# Substitutions in a minibinder against a tetratricopeptide repeat protein

The target was a tetratricopeptide repeat-containing protein from *Saccharopolyspora antimicrobica*.

Target sequence: MQLEEVLASQLQTLGPRDPDTLATRHSLIFLRGLTGDADVAITELEELLTERIAVLGPASPVTLTTRHSLAFFRGQTGDVTGAVSELETVLAAQREIRGDRHPDTLATQQDLEYWRDLN

Starting binder: MRSRFRAFGGSSRRRREKRRREKRERYFIHFLEQFLRWRREEFRYNESSQIYFEEILREALERMRRR

Predicted starting complex, target first:
Amino acid sequence: MQLEEVLASQLQTLGPRDPDTLATRHSLIFLRGLTGDADVAITELEELLTERIAVLGPASPVTLTTRHSLAFFRGQTGDVTGAVSELETVLAAQREIRGDRHPDTLATQQDLEYWRDLN
Amino acid sequence: MRSRFRAFGGSSRRRREKRRREKRERYFIHFLEQFLRWRREEFRYNESSQIYFEEILREALERMRRR
């Protein structure tokens, strides 16, 4: 079953703000951005981010992974400053909530170092 | 002299470009592995959706490696 068909079913049965519906949107946006539509992915991730902040708050794990994905695509389109800014926001929240040694915190720090050292 | 300098400069530039491409590829693979982990943690288990997503992601990885 293709992700578009899964999303259509989830919209009908679960509604647009159900966590599973939002997770499928995240996956679909990501795949579309990887296969060539990075600018569209950025726009759609910004919309998803707004919705996840409204539903779960700015520091929820899924809100933070949405921001992390946004950083990935901003960097792909050449917006290195935007990528760094998003990752700094994610890192600060992860350190506050989970601590410096949590795997997600370490992974975010590694990605941030890539963009900071890219010159 | 200049032609030797240009040939040497060309080789050095190609090595830097290769290292940058490899660094970017390692970053992209690292991020894709993170994304897969997040999907598994976030999704309530939906075997059909996960299998389809993983197949598409693997294809995208192969395309990135060929660039």

All structures and effects on binding described here were computed predictions, not measurements.

## Trial 1: F35L/R39E

F35L/R39E appeared detrimental to predicted binding. On the binder's second helix, F35 had rested against target H26, S27 and F30, whereas the smaller leucine reached only F30. Binder R39 had lain along target H26, hydrogen-bonding to it and to the backbone of A23; glutamate kept just the bond to H26. Removing a positive charge near target R52 looked sensible, but any gain was probably outweighed by the lost contacts. The starting design remained the incumbent.

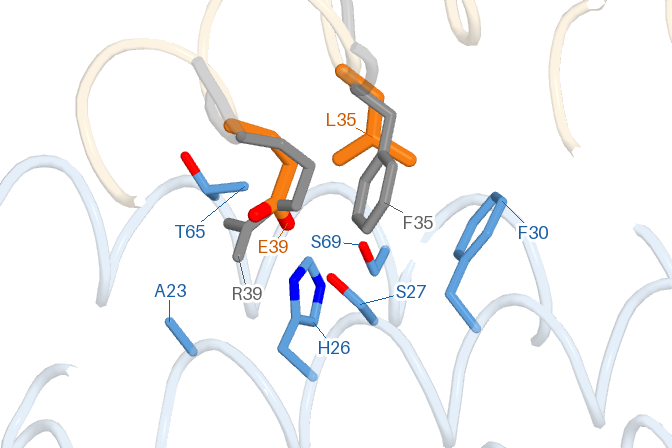
F35L/R39E near target A23, H26, S27 and F30, with old side chains in gray, new ones in orange and target residues in blue. In every panel, a dashed line is a polar contact in that particular model; the description keeps to bonds found in a majority of the models.

## Trial 2: K23I/R24V

Introducing K23I/R24V was predicted to weaken binding. Earlier in the second helix, K23 had leaned on target Y114, which R24 only grazed. Isoleucine kept that contact, and both new side chains reached target L118, though binder Q34 lost its hydrogen bond to target D111. The extra hydrophobic contact did not pay, perhaps because β-branched residues suit a helix poorly, or because this acidic target favors positive charge.

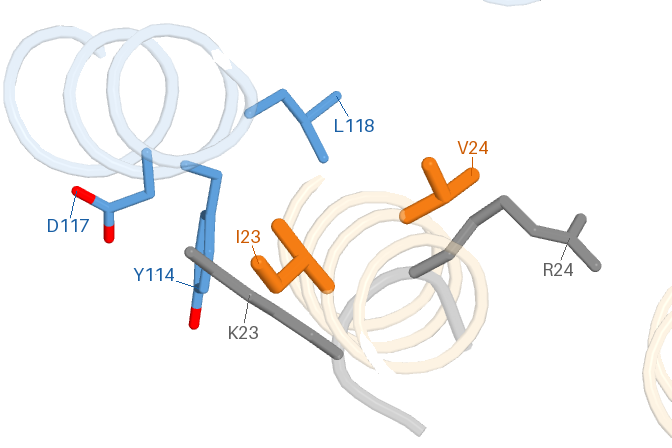
K23I/R24V beside target Y114, D117 and L118.

## Trial 3: Y27I/W38N

With Y27I/W38N, the modelled binding was far looser. Both aromatics belonged to the second helix: Y27 had nestled among target F72, D111, Y114 and W115, hydrogen-bonding to W115, while W38 had covered target T65 and H68. The variant could not be placed reliably on the target, so its contacts could not be read. Losing both large rings presumably removed too much buried surface.

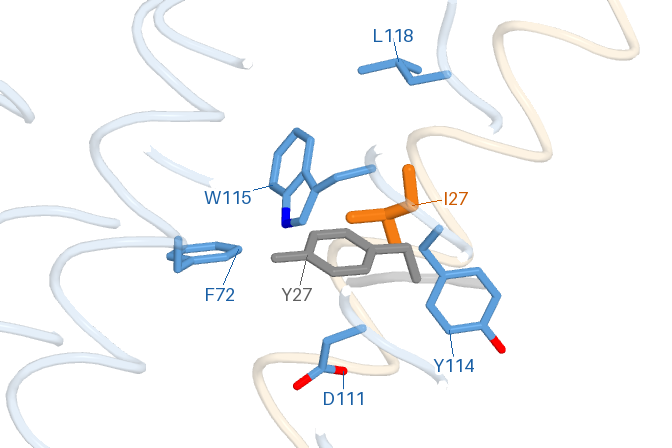
Y27I with target F72, D111, Y114, W115 and L118.

## Trial 4: S49T

The S49T variant was predicted to bind more strongly than the incumbent. Serine, early in the binder's third helix, had merely brushed target L3 and V6. Threonine settled against L3, and its extra methyl group plausibly gave that leucine a better nonpolar partner. The gain came even though binder Y52 let go of target L3 and binder K23 of target Y114. S49T was carried forward.

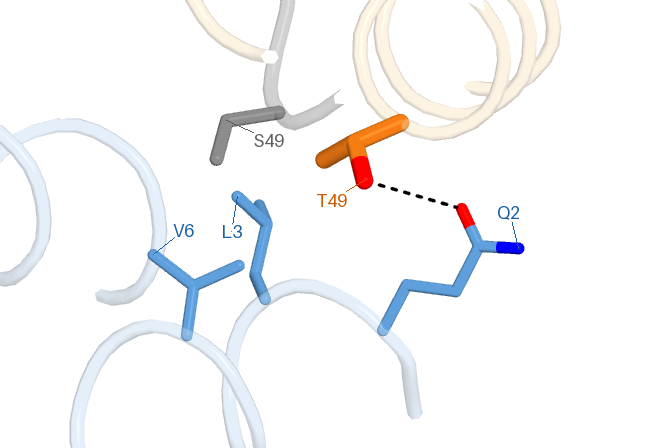
S49T beside target Q2, L3 and V6.

## Trial 5: Y27H

With Y27H, predicted binding went down. Histidine still touched target D111, Y114 and W115, but lost the tyrosine's contact with F72 and its hydrogen bond to W115. As a lone substitution, this showed that binder position 27 mattered in its own right. The smaller, more polar ring probably could not span this aromatic patch.

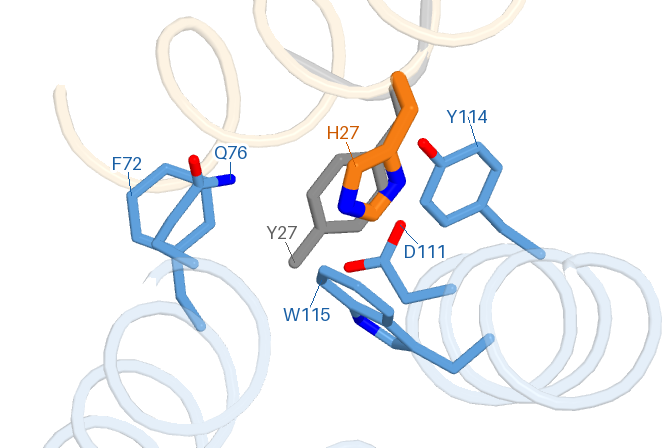
Y27H among target F72, D111, Y114 and W115.

## Trial 6: R39Y/I56K

The binder was changed by R39Y/I56K, and its computed binding suffered. Tyrosine gave up the arginine's packing and hydrogen bond with target H26, and only skimmed S27. In the third helix, lysine still met target L31, as I56 had, but brought a charge to a hydrophobic contact. Either substitution could have been responsible.

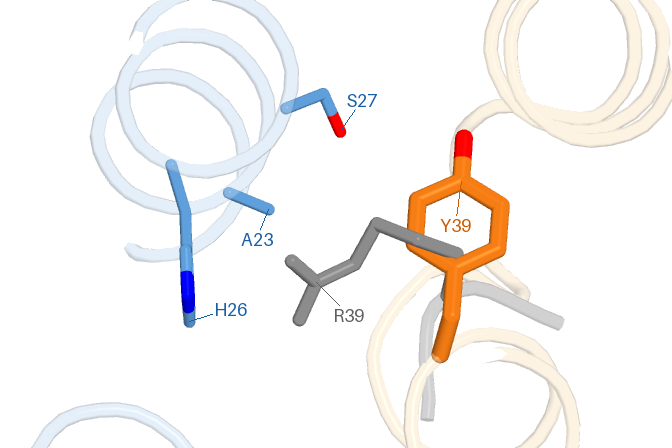
R39Y near target A23, H26 and S27.

## Trial 7: F35M/Y52F

F35M/Y52F looked unfavorable for binding in the prediction. Methionine kept target F30 but traded the phenylalanine's contacts with H26 and S27 for T65 and S69. In the third helix, binder residue 52 moved from target Q2 to L3 on losing its hydroxyl, and the bond from binder Q34 to target D111 disappeared. A flexible chain may have filled position 35 less well than a flat ring, although the paired change left that uncertain.

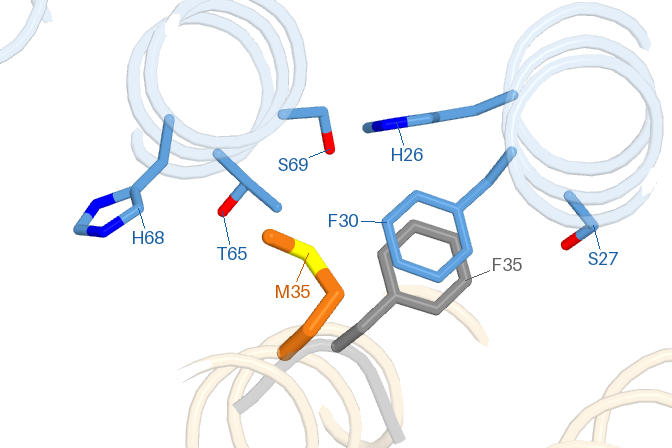
F35M among target H26, S27, F30, T65 and S69.

## Trial 8: R16Y/Y52L

Introducing R16Y/Y52L was expected to improve binding. Binder position 16, in the second helix, made no persistent target contact as either residue. Leucine at 52 touched both target Q2 and L3, where tyrosine had reached only Q2. Binder M64 also gained target L34, while binder T49 lost target L3. A better seating of the third helix was a plausible explanation, but an indirect effect of R16Y could not be excluded. Both substitutions joined S49T in the incumbent.

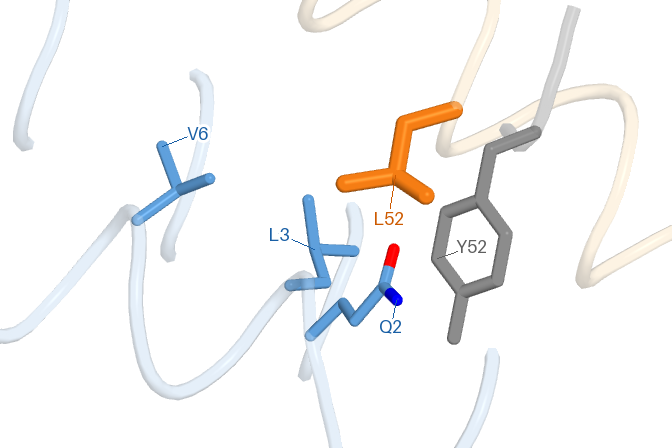
Y52L beside target Q2, L3 and V6, with the old binder superimposed on the new pose.

## Trial 9: Y27F/F43E

Y27F/F43E bound much more loosely in the model. Phenylalanine at 27 kept the tyrosine's neighbors but had no hydroxyl for the hydrogen bond to target W115. Late in the second helix, F43 had covered target A23 and T24, whereas glutamate found no lasting partner. Binder H30 also stopped resting on target A107 and Q110. The helix had apparently been loosened at both ends of its binding face.

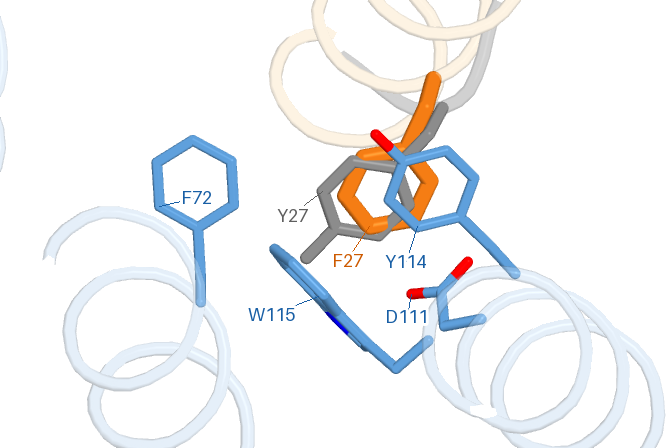
Y27F among target F72, D111, Y114 and W115.

## Trial 10: F31Y/F35S

The F31Y/F35S variant was predicted to bind far less strongly than the incumbent. Binder F31, in the middle of the second helix, had sat among target F30, H68, S69 and F72; tyrosine kept these except S69. One turn along, serine lost the contact F35 had made with target H26 and scarcely reached F30. Adding a hydroxyl and removing a ring probably left this hydrophobic center too polar and underfilled.

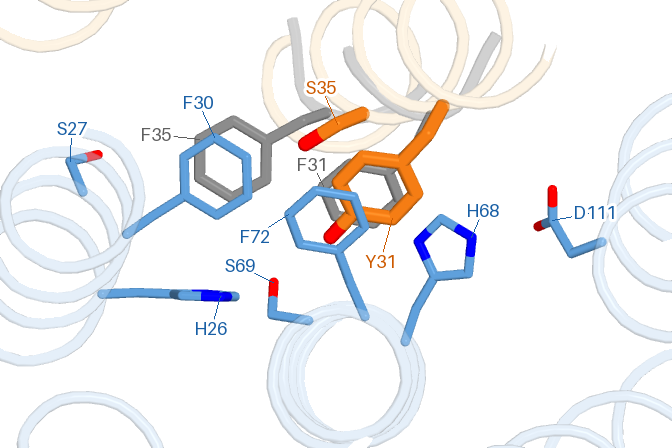
F31Y/F35S with target H26, F30, H68, S69 and F72.

## Trial 11: F28I

For F28I, computed binding fell. The phenylalanine, on the second helix, had bridged target L34 and F72. Isoleucine made only glancing contact with target F72 and Q76, and nothing else changed appreciably. Hydrophobicity alone seemed insufficient here, with the ring's reach needed to cross the gap.

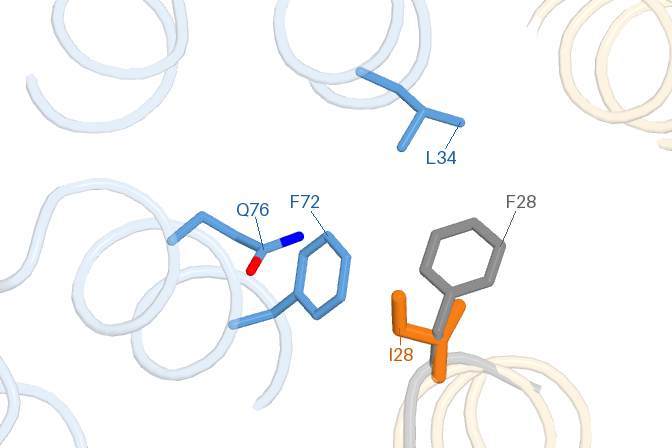
F28I near target L34, F72 and Q76.

## Trial 12: E42A/I56L

After E42A/I56L, the prediction was for impaired binding. Binder E42, late in the second helix, had lain against target A23 and V62 and formed a salt bridge with target R52. Alanine did none of this, and nearby binder R39 lost its hold on target H26. Leucine at 56 retained target L31 and added L3. The missing salt bridge was the likelier cost, though this pair did not isolate it.

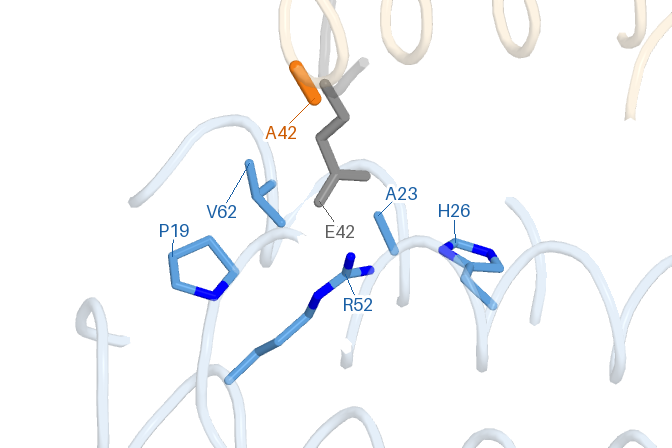
E42A near target A23, H26, R52 and V62.

## Trial 13: L32S

L32S appeared severely detrimental to modelled binding. Like leucine, serine at this second-helix position still touched target F30, so the local contacts hardly explained the size of the loss. Further off, binder H30 left target A107 and binder Q34 lost its bond to target D111. Leucine may have buried more of target F30, or supported the binder's own helix packing in a way a small polar residue could not.

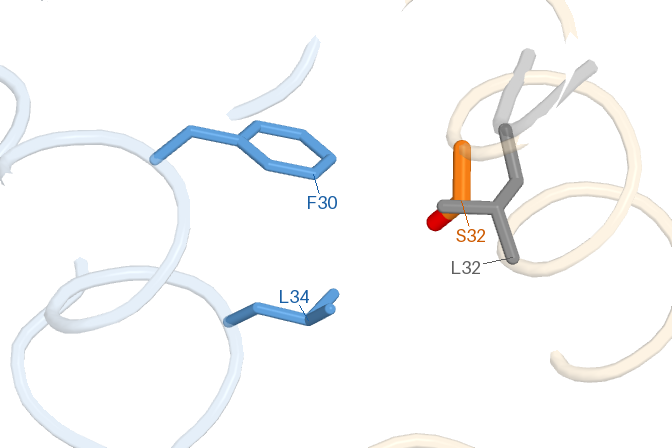
L32S beside target F30 and L34.

## Trial 14: Y27F/N46S

Introducing Y27F/N46S was predicted to weaken binding greatly. Phenylalanine again preserved the ring contacts while forfeiting the hydrogen bond to target W115. In the loop between the second and third helices, N46 had lightly touched target Q10 and D20, and serine held neither. Both Y27F variants had now fared badly, which pointed to the hydroxyl, although each carried another substitution and N46S might have disturbed the loop.

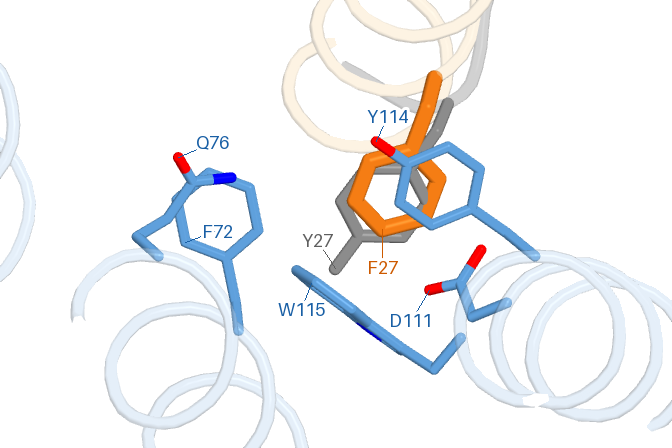
Y27F with target F72, Q76, D111, Y114 and W115.

## Trial 15: Y27V/R39N

Y27V/R39N gave much looser predicted binding. Valine retained target Y114 and W115 but lost F72, D111 and the hydrogen bond to W115. Asparagine bonded to target S27, in place of the arginine's bonds to H26 and the A23 backbone and its packing along H26 and S27. Both replacements were probably too short to reach the original partners.

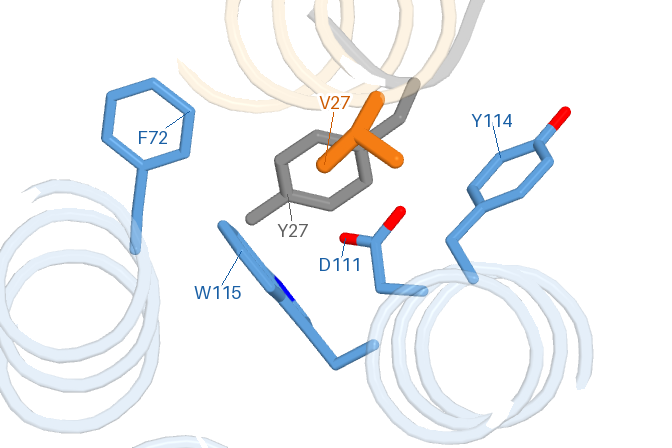
Y27V near target F72, D111, Y114 and W115.

## Trial 16: E42R

The E42R variant was computed to bind far more weakly than the incumbent. Arginine abandoned target A23, V62 and the salt bridge with R52, turning instead to touch P61, hydrogen-bond to T65 and pair with D104. Binder R39 also lost its bond to the target A23 backbone. The new salt bridge was evidently no substitute. Together with the alanine variant, this suggested that position 42 needed a negative charge facing target R52.

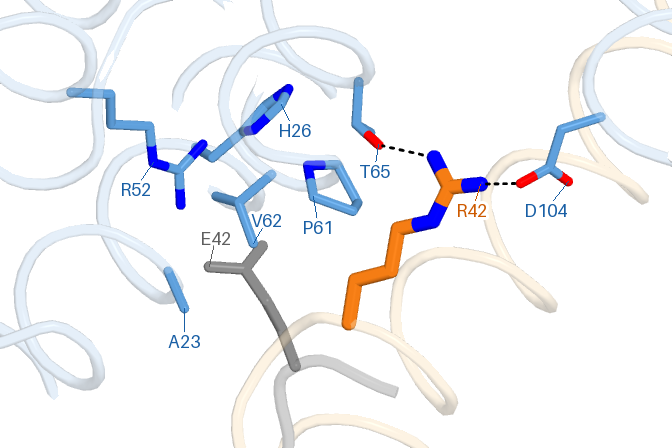
E42R with target R52, P61, V62, T65 and D104.

## Trial 17: F31Y/M64Y

With F31Y/M64Y, predicted binding declined. Tyrosine at 31 kept target F30, H68 and F72 and replaced packing against S69 with a hydrogen bond. Late in the third helix, tyrosine at 64 kept the methionine's contact with target L34 and bonded to Q76. Binder Q34, however, lost its bond to target D111. The contacts gave no clear explanation; the new bonds may not have repaid the cost of taking hydroxyls out of water.

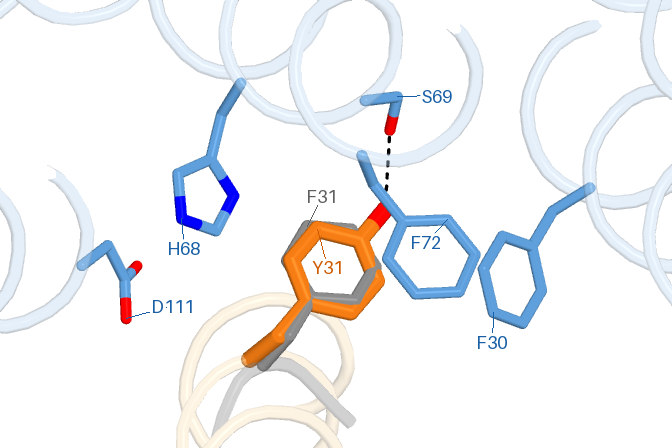
F31Y among target F30, H68, S69 and F72.

## Trial 18: F53Y

The binder was changed by F53Y alone, and modelled binding was badly impaired. From the third helix, F53 had fitted against target S27, F30 and L31, but tyrosine held no stable contact. Binder R39 and F43 also lost some of their grip on the target. The site probably had no room or polar partner for the hydroxyl, forcing the whole ring away.

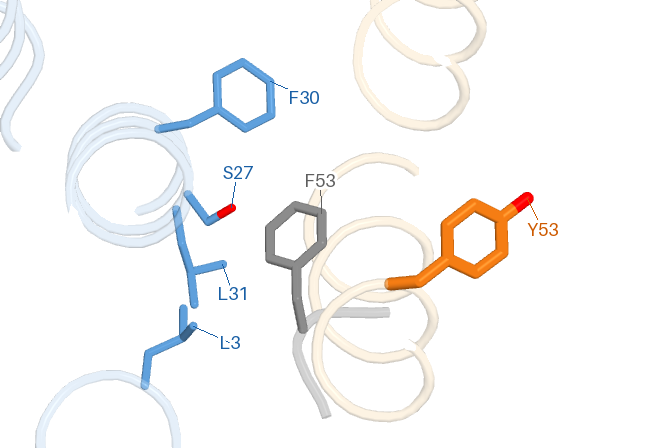
F53Y near target S27, F30 and L31.

## Trial 19: Y27W/F35L

Y27W/F35L appeared strongly detrimental to predicted binding. Tryptophan stayed against target F72, Y114 and W115, but hydrogen-bonded to D111 instead of W115, while binder Q34 lost its own bond to D111. Leucine at 35 again reached only target F30, giving up H26. The larger ring may have disturbed the polar contacts around target D111, but its effect could not be separated from that of F35L.

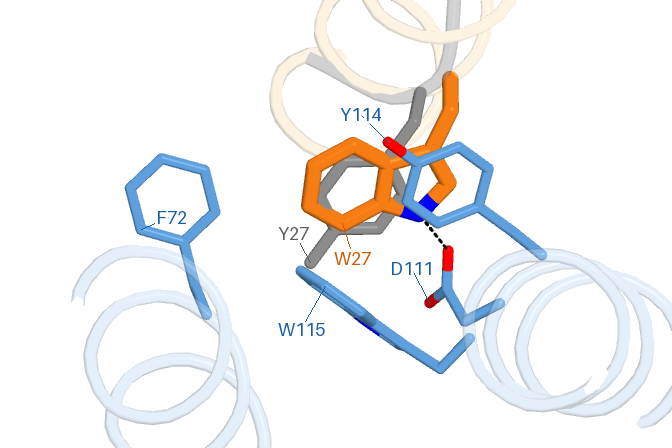
Y27W among target F72, D111, Y114 and W115.

## The final design: R16Y/S49T/Y52L

The best design was the incumbent from trial 8, carrying R16Y/S49T/Y52L. It was predicted to bind far better than the starting design, and its interface was modelled with confidence.

Final binder: MRSRFRAFGGSSRRRYEKRRREKRERYFIHFLEQFLRWRREEFRYNESTQILFEEILREALERMRRR

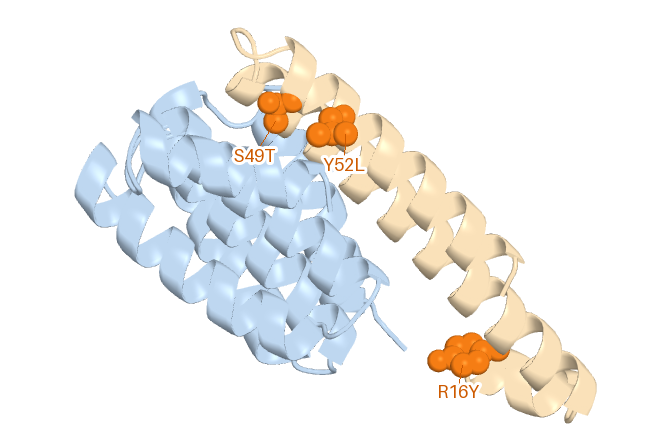
The whole final complex, with the target in pale blue, the binder in pale orange and the side chains that differ from the start as orange spheres.

## What this target wanted from a binder

The predictions favored a largely aromatic face on the binder's second helix. Position 27 did best as tyrosine, whose ring lay among target F72, Y114 and W115 and whose hydroxyl could bond to W115. Binder F28 needed its reach toward target L34 and F72, and L32 its hydrophobic bulk beside target F30. Binder F31 and F35 around target F30, W38 on T65 and H68, and F43 on A23 and T24 also seemed worth keeping, though they were changed only in pairs.

Among polar residues, the predictions favored glutamate at binder position 42, opposite target R52, and, less certainly, arginine at 39, reaching target H26 and the A23 backbone. Binder H30 and Q34 both bonded to target D111; neither was substituted, but the Q34 bond vanished in many of the variants predicted to be weaker.

On the third helix, the predictions favored phenylalanine at 53, with I56 and L57 against target L31 and M64 against target L34. The room for improvement seemed to lie near target Q2 and L3, where threonine at 49 helped, as did leucine at 52 in combination with R16Y.

The changes to avoid were shrinking the interface aromatics, adding a hydroxyl at 53 and possibly 31, putting a small polar residue at 32, and reversing the charge at 42. New hydrogen bonds or salt bridges did not rescue designs that had given up established contacts.